# Designing a minibinder against an Ophiocordyceps chromo domain protein

The starting design is a 68-residue minibinder that lays one strand alongside a chromo domain-containing protein from Ophiocordyceps, with a helix and neighbouring strands gathered around the contact.

Target sequence: MSATAVAPVSPVSDSQAMDEEFSSFSRFVNHRWAGTSIEIQVLWKDGDVTWEPEANLHADALDTLLGYWAGRGGRPSNPQAPDMYDIFAIRKHSRDRRRLMVEWVGYDPKEASWIRRAVIEDTAPQLVEEYWKRVSVCLKGT

Starting binder: ELDVRYRPGEPYVWIFLRYPASASEEERRLVRRLRREALARGGPMLLKPDPSDPDSVIIGLYLPRRRR

Modelled complex:
């Protein structure tokens, strides 16, 4: 057996790649309703298959998510609540700070909607708090 | 002034509220209370912008009917 030890290599170098496993997916396979939200079946590069919340994939793999929906003719509507949307994030605010531009889970940020600030404060106060914290940090970094 | 509608559905009950631009403080307190109750039961809160009034929103609340 003349397989040289040089060729088989040290697999030790791949132990450092453990820190990158958090983003190693191959493709989105399917989707399902999980109550009022969507879960996406994800095939990972290591061969594992899991169901992941759409909002997490919106955060971590938006281009892939949008491509998946485009390939299926659009994001499905919840049959129990047609045309209702889930807030992903607040993108920006109006000059007078009375309106917030809201990004919707599973939709392109270009389709975000202006919504009155008071509405979001009463319905998603944590998102508003997180948004203003981000604005504060950005201004300090500038 | 809120437009409350009930849609019975399994396993959730849907409550739809129109949140007008002129919502009173009492109406705002109702929305915040319903949000707390929905979150406590694991139900989400969804939004639909109102195309007939860009300053108001329809709020959808899912209240689980039974927990197993």
């Amino acid at each position: 057996m003349s397989a040289t030890a040089v060729a088989p290599v040290s697999p030790v170098s791949d132990s450092q790649a453990m820190d990158e496993e958090f983003s190693s997916f191959s493709r989105f396979v399917n989707h399902r309703w999980a109550g009022t939200s969507i879960e996406i079946q994800v095939l990972w590069k290591d061969g594992d298959v899991t169901w992941e919340p759409e909002a997490n994939l919106h955060a971590d793999a938006l281009d892939t998510l949008l491509g998946y929906w485009a390939g299926r003719g659009g994001r499905p509507s919840n049959p129990q609540a047609p045309d209702m949307y889930d807030i992903f994030a607040i993108r920006k605010h109006s000059r007078d700070r009375r309106r917030l531009m809201v990004e919707w889970v599973g939709y392109d940020p270009k389709e975000a909607s202006w919504i009155r600030r008071a509405v979001i404060e009463d319905t998603a106060p944590q998102l508003v708090e997180e948004y203003w914290k981000r604005v504060s940090v950005c201004l300090k970094g500038t | 002034e809120l437009d409350v509608r009930y849609r019975p559905g399994e396993p959730y009950v849907w409550i739809f509220l129109r949140y007008p631009a002129s919502a009173s403080e009492e109406e705002r307190r109702l929305v915040r209370r319903l949000r707390r109750e929905a979150l406590a039961r694991g139900g989400p809160m969804l939004l639909k912008p109102d195309p007939s009034d860009p300053d108001s929103v329809i709020i959808g609340l899912y209240l689980p009917r039974r927990r197993r």

All structures and changes in binding described here come from prediction, not from measurement.

On the binder's third strand, Leu47 pairs backbone to backbone with target Tyr85 and rests its side chain against target Ile87, Trp104 and Thr123. To one side, binder Trp14 and Phe16 meet the target loop running from Gln80 to Met84. To the other, binder Tyr19, Arg28 and Arg32 converge on Asp122 in a target helix. Each variant is compared with its parent, the best design so far.

## The flank facing the target helix

Mutating tyrosine 19 to leucine and proline 44 to arginine leaves the score essentially unchanged. Leucine cannot make the tyrosine's hydrogen bond to target Asp122 and only grazes Val119. Arg44 trades contact with target Thr36 for a hydrogen bond to Ser37 and a salt bridge to Asp86. Loss and gain may cancel, and the parent stays.

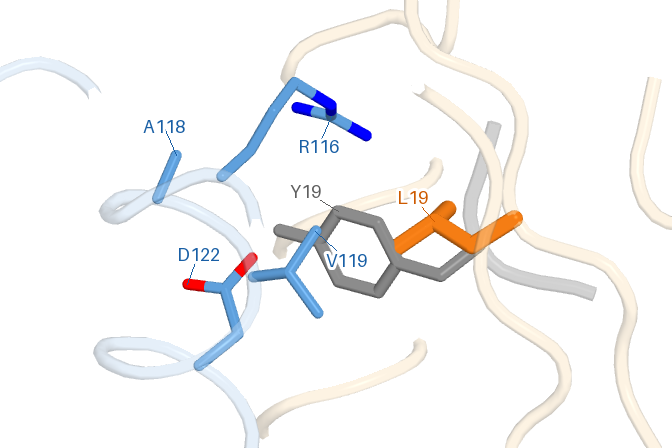
Tyrosine 19 to leucine near target Arg116, Val119 and Asp122, with the old side chain gray, the new one orange and target residues blue. These views use one predicted model apiece and draw its polar contacts as dashes; the text follows the consensus of the predictions, so the two can differ.

Valine 31 to lysine, together with arginine 32 to asparagine, is far inferior by the score. In the parent's helix, Val31 lightly touches target Asp122 and Thr123, while Arg32 forms a salt bridge with Asp122. The variant has no reliable predicted placement, so its contacts cannot tell us which mutation does the harm.

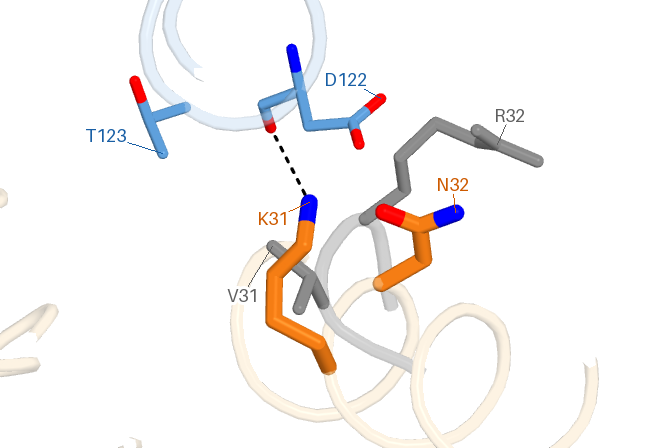
Valine 31 to lysine and arginine 32 to asparagine, beside target Asp122 and Thr123.

With proline 20 to serine, the design is far superior by the score. Pro20, on the second strand, makes a backbone hydrogen bond to target Arg116, whereas Ser20 merely brushes Val119. Binder Asp55, however, gains a salt bridge to Arg116. Removing the rigid proline ring may let this region settle so that the charges pair. This variant becomes the parent.

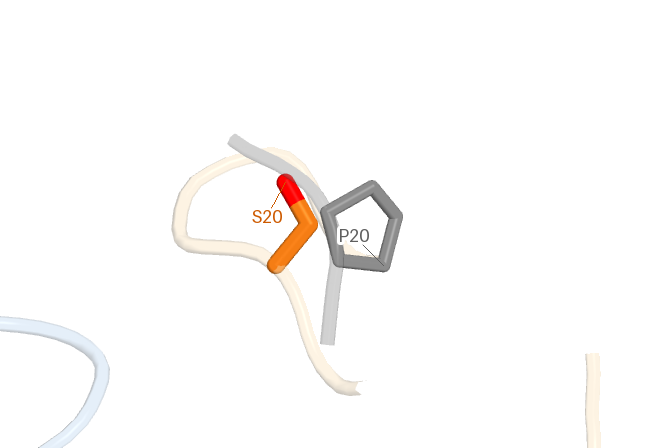
Proline 20 to serine, with no target residue near enough to be drawn.

## The paired strand and its neighbour

Changing leucine 46 to methionine and leucine 47 to lysine gives a far inferior score. The strand slips by one residue: Met46 takes over the pairing with target Tyr85 and the contacts with Ile87 and Trp104, while Lys47 moves to Asp83 and Met84. Binder Trp14 also loses its hydrogen bond to target Gln80. The slip plausibly spares a charged lysine from burial in a hydrophobic site.

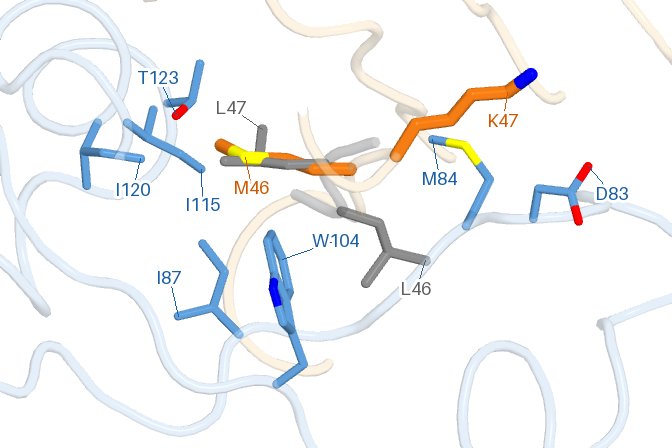
Leucine 46 to methionine and leucine 47 to lysine near target Met84, Ile87 and Trp104, with the parent overlaid on the variant's pose.

The variant with glycine 60 to glutamate is far inferior by the score. Gly60, on the fourth strand, just reaches target Met84, and with glutamate no dependable complex is predicted. Because glycine has no side chain, a reasonable inference is that the site lacks room for a long one.

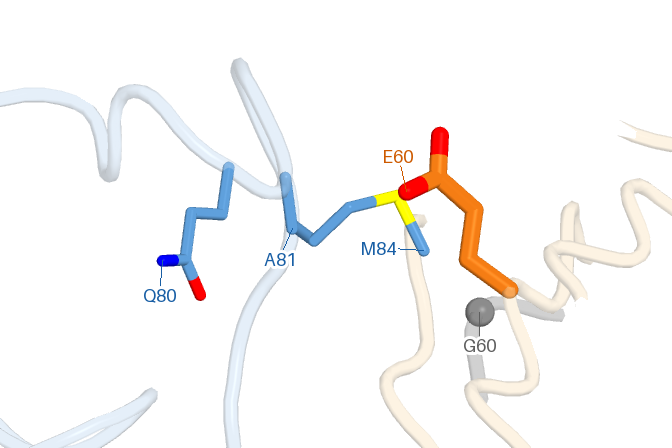
Glycine 60 to glutamate, near target Gln80, Ala81 and Met84.

Leucine 46 to alanine with leucine 47 to serine produces a far inferior score. The register again shifts, with Ala46 pairing with target Tyr85 and touching Trp104, and Ser47 left skimming the surface. Neither small residue replaces leucine's contact with target Ile87. Bulky hydrophobic side chains here seem to hold the strand in register, and the parent keeps both leucines.

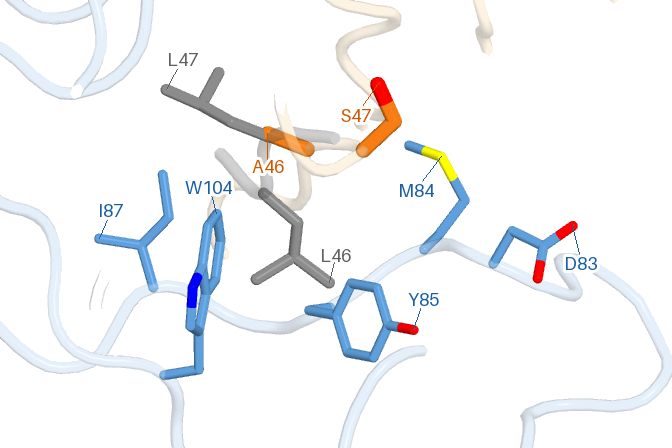
Leucine 46 to alanine and leucine 47 to serine near target Tyr85, Ile87 and Trp104, with the parent overlaid on the variant's pose.

## Around target Asp122 and the Gln80 loop

Tyrosine 19 to histidine plus arginine 32 to asparagine is superior by the score. His19 preserves the contact with target Val119 and the hydrogen bond to Asp122, using a smaller ring. Asn32 gives up the salt bridge, but binder Arg35 gains a hydrogen bond to the Asp122 backbone, and binder Pro49 gains contact with target Ile115. Both mutations are carried forward. Since Asn32 is tolerated here, Lys31 becomes the likelier cause of the earlier collapse.

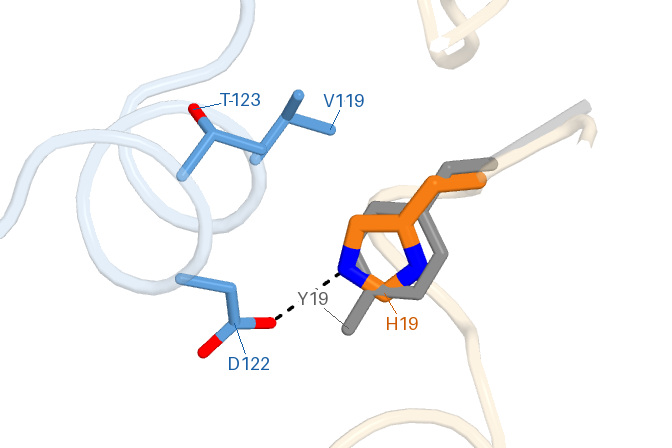
Tyrosine 19 to histidine, beside target Val119, Asp122 and Thr123.

By the score, phenylalanine 16 to tyrosine is inferior. Phe16 lies against target Ala81 and Met84. Tyrosine keeps Met84 and adds a hydrogen bond to the Gln80 backbone, but loses Ala81, and binder Pro44 loses its backbone hydrogen bond to target Thr36. The new bond may not repay the cost of taking a hydroxyl out of water and disturbing the ring's fit.

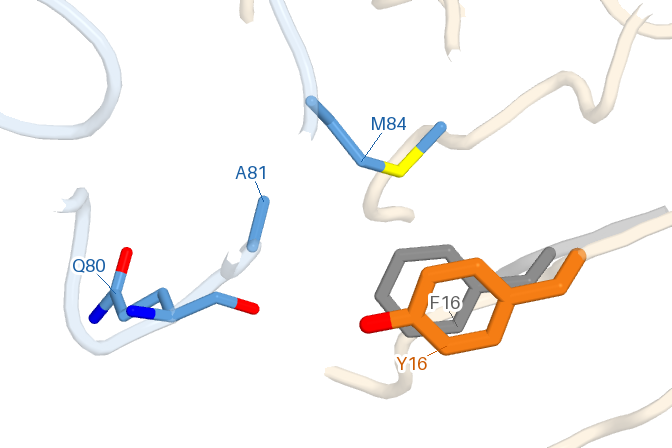
Phenylalanine 16 to tyrosine, facing target Gln80, Ala81 and Met84.

Mutating lysine 48 to arginine and tyrosine 62 to arginine yields a superior score. Lys48 touches target Asp83 and Met84; arginine retains Met84 and hydrogen bonds to the backbone of Pro82, a job that suits its guanidinium group. Arg62 covers target Gly35 and Thr36 just as tyrosine does. The Pro44 bond to Thr36 disappears here too, so it appears dispensable. The two mutations cannot be credited separately, and both join the parent.

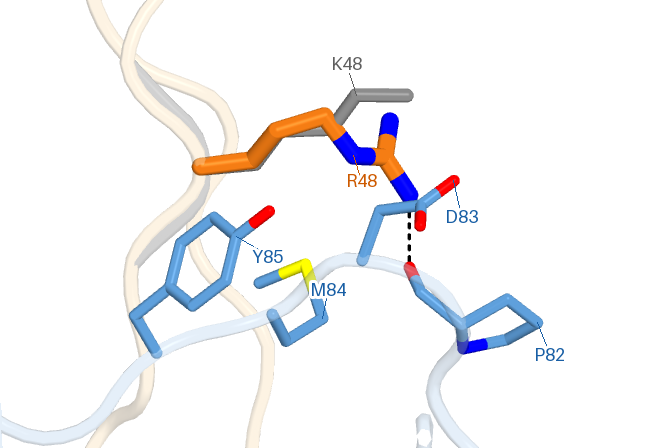
Lysine 48 to arginine, alongside target Pro82, Asp83, Met84 and Tyr85.

Returning asparagine 32 to arginine makes no real difference to the score. Asn32 has no lasting contact with the target, and arginine restores the salt bridge to Asp122. In exchange, binder His19 loses its packing against Asp122 and Arg35 loses its bond to that residue's backbone. These groups may compete for one partner, and the result suggests that His19 accounts for the earlier gain. Asn32 stays.

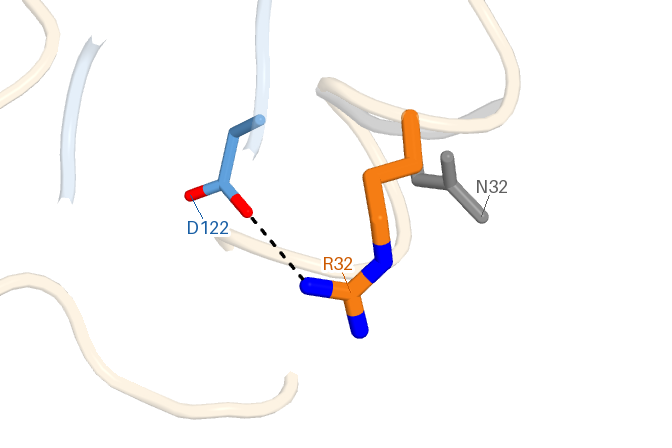
Asparagine 32 to arginine, opposite target Asp122.

Glycine 60 to glutamine is far inferior by the score. The light contact with target Met84 again gives way to a complex that cannot be placed with confidence. Glutamine is about the size of glutamate but neutral, so bulk, or a backbone that needs glycine, explains both results better than charge does.

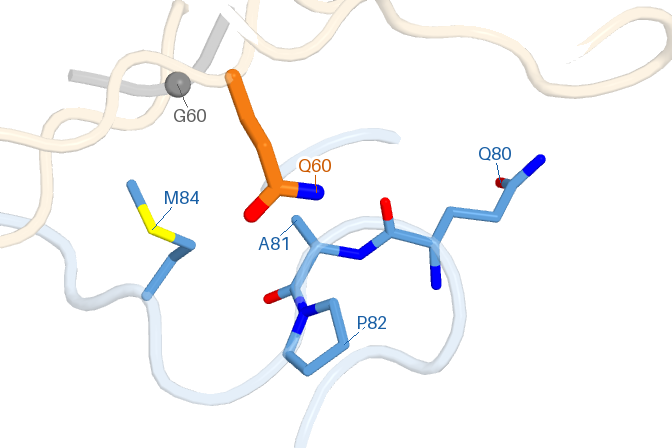
Glycine 60 to glutamine near target Gln80, Ala81, Pro82 and Met84, with the variant overlaid on the parent's pose.

An inferior score follows from arginine 7 to glutamine with tryptophan 14 to threonine. Arg7, in a binder loop, leans on target Gln80, which Gln7 hardly reaches. Trp14 spans target Thr36, Gln80 and Ala81, whereas Thr14 offers only a hydrogen bond to the Gln80 backbone. Both mutations shrink the covered surface, which probably outweighs that bond.

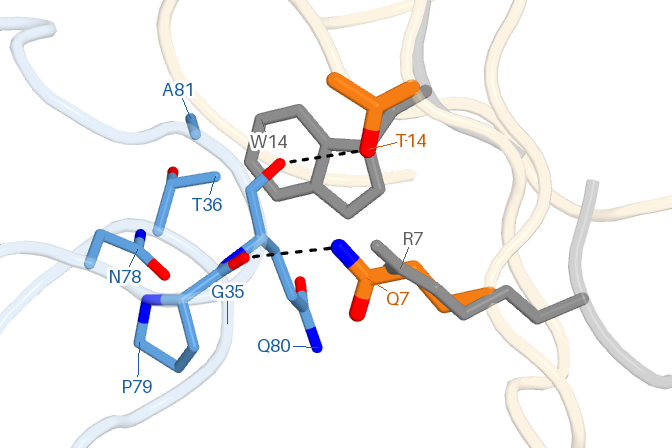
Tryptophan 14 to threonine and arginine 7 to glutamine, near target Thr36, Gln80 and Ala81.

## The hydrophobic centre

Asparagine 32 to arginine combined with isoleucine 59 to valine scores about level with the parent, which is retained. Arg32 once more gains the salt bridge to target Asp122 while binder Arg35 loses its bond to the backbone there. On the fourth strand, Ile59 presses on target Thr123, but the shorter valine only grazes Thr123 and Met84.

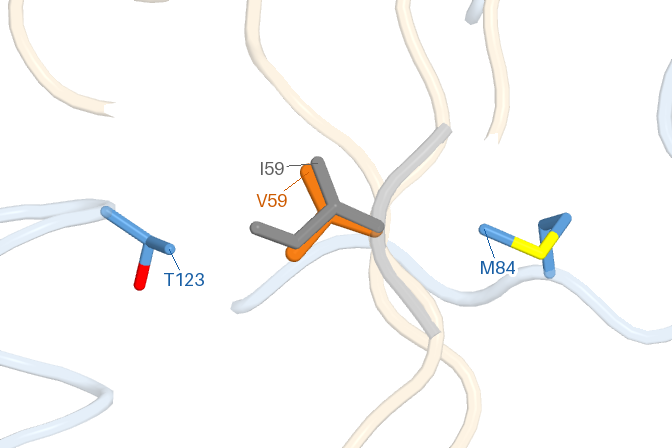
Isoleucine 59 to valine, near target Met84 and Thr123.

The pairing of leucine 47 to methionine and leucine 61 to phenylalanine is inferior by the score. Met47 holds the strand register and all of leucine's contacts, adding target Ile120, and binder Trp14 regains its hydrogen bond to target Gln80. Neither residue at position 61 steadily touches the target. The contacts do not explain the decline; methionine's flexibility or crowding of the binder's fold by phenylalanine could contribute.

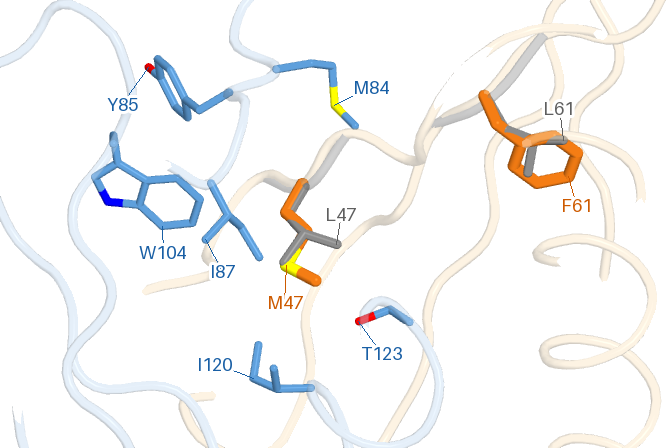
Leucine 47 to methionine and leucine 61 to phenylalanine, with target Tyr85, Ile87, Trp104, Ile120 and Thr123.

Proline 49 to alanine leaves the design far inferior by the score. Pro49, just past the paired strand, nestles against target Tyr85, Trp104 and Ile115. Alanine loses these contacts and only brushes Ser113, and binder Arg48 loses its bond to target Pro82. The proline ring probably both fills this aromatic corner and steadies the adjoining backbone.

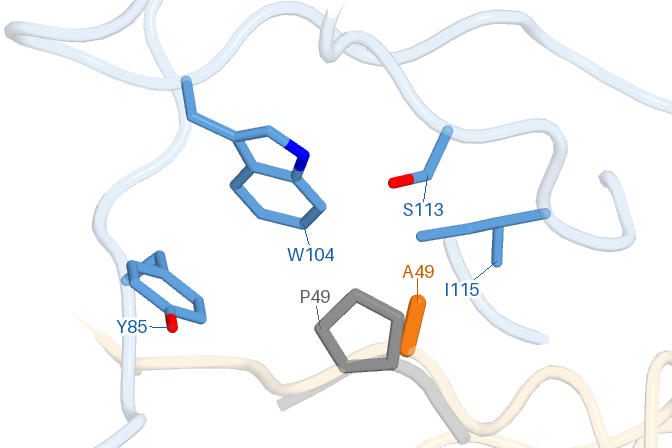
Proline 49 to alanine, among target Tyr85, Trp104, Ser113 and Ile115.

On its own, isoleucine 59 to valine is comparable to the parent by the score. Firm contact with target Thr123 again becomes a light touch on Thr123 and Met84. Both residues are β-branched and suit a strand, and the extra carbon seems to matter little. The parent keeps Ile59.

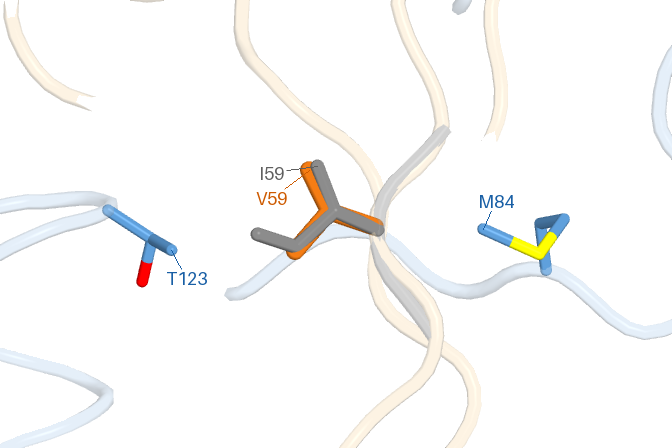
Isoleucine 59 to valine as a single mutation, beside target Met84 and Thr123.

## What the target asks of a binder

The best design carries His19, Ser20, Asn32, Arg48 and Arg62. It is far superior to the start by the score, and its interface is predicted with confidence.

Final binder: ELDVRYRPGEPYVWIFLRHSASASEEERRLVNRLRREALARGGPMLLRPDPSDPDSVIIGLRLPRRRR

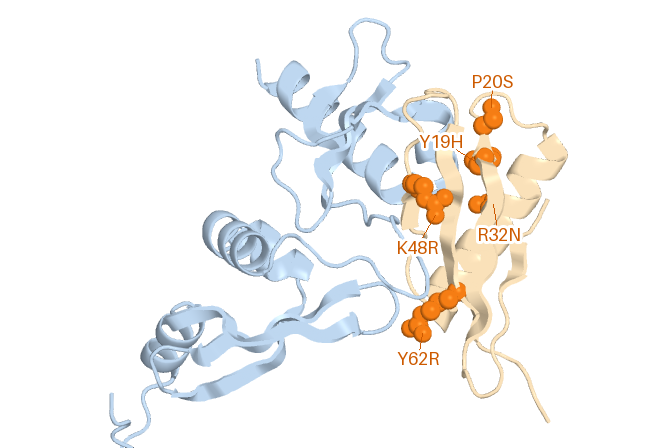
The final complex, with the target pale blue, the binder pale orange and side chains that differ from the start shown as orange spheres.

The predictions favor a strand paired with target Tyr85, with leucines at binder positions 46 and 47 and the second of these resting on target Ile87, Trp104 and Thr123. They favor proline at 49 against target Tyr85, Trp104 and Ile115, and glycine at 60 beside target Met84. The target's Gln80 loop appears best covered by aromatic rings, binder Trp14 and Phe16, with Arg48 bonding to its backbone.

On the opposite flank, the predictions favor histidine at 19 facing target Asp122, and serine over proline at 20, with binder Asp55 pairing with target Arg116. Position 32 accepts asparagine or arginine, and position 59 isoleucine or valine.

They argue against shrinking or charging the leucine pair, adding a long side chain at 60, reducing Pro49 to alanine and, less certainly, placing lysine at 31. An added hydrogen bond or salt bridge does not reliably improve predicted binding when it displaces contacts that are already there.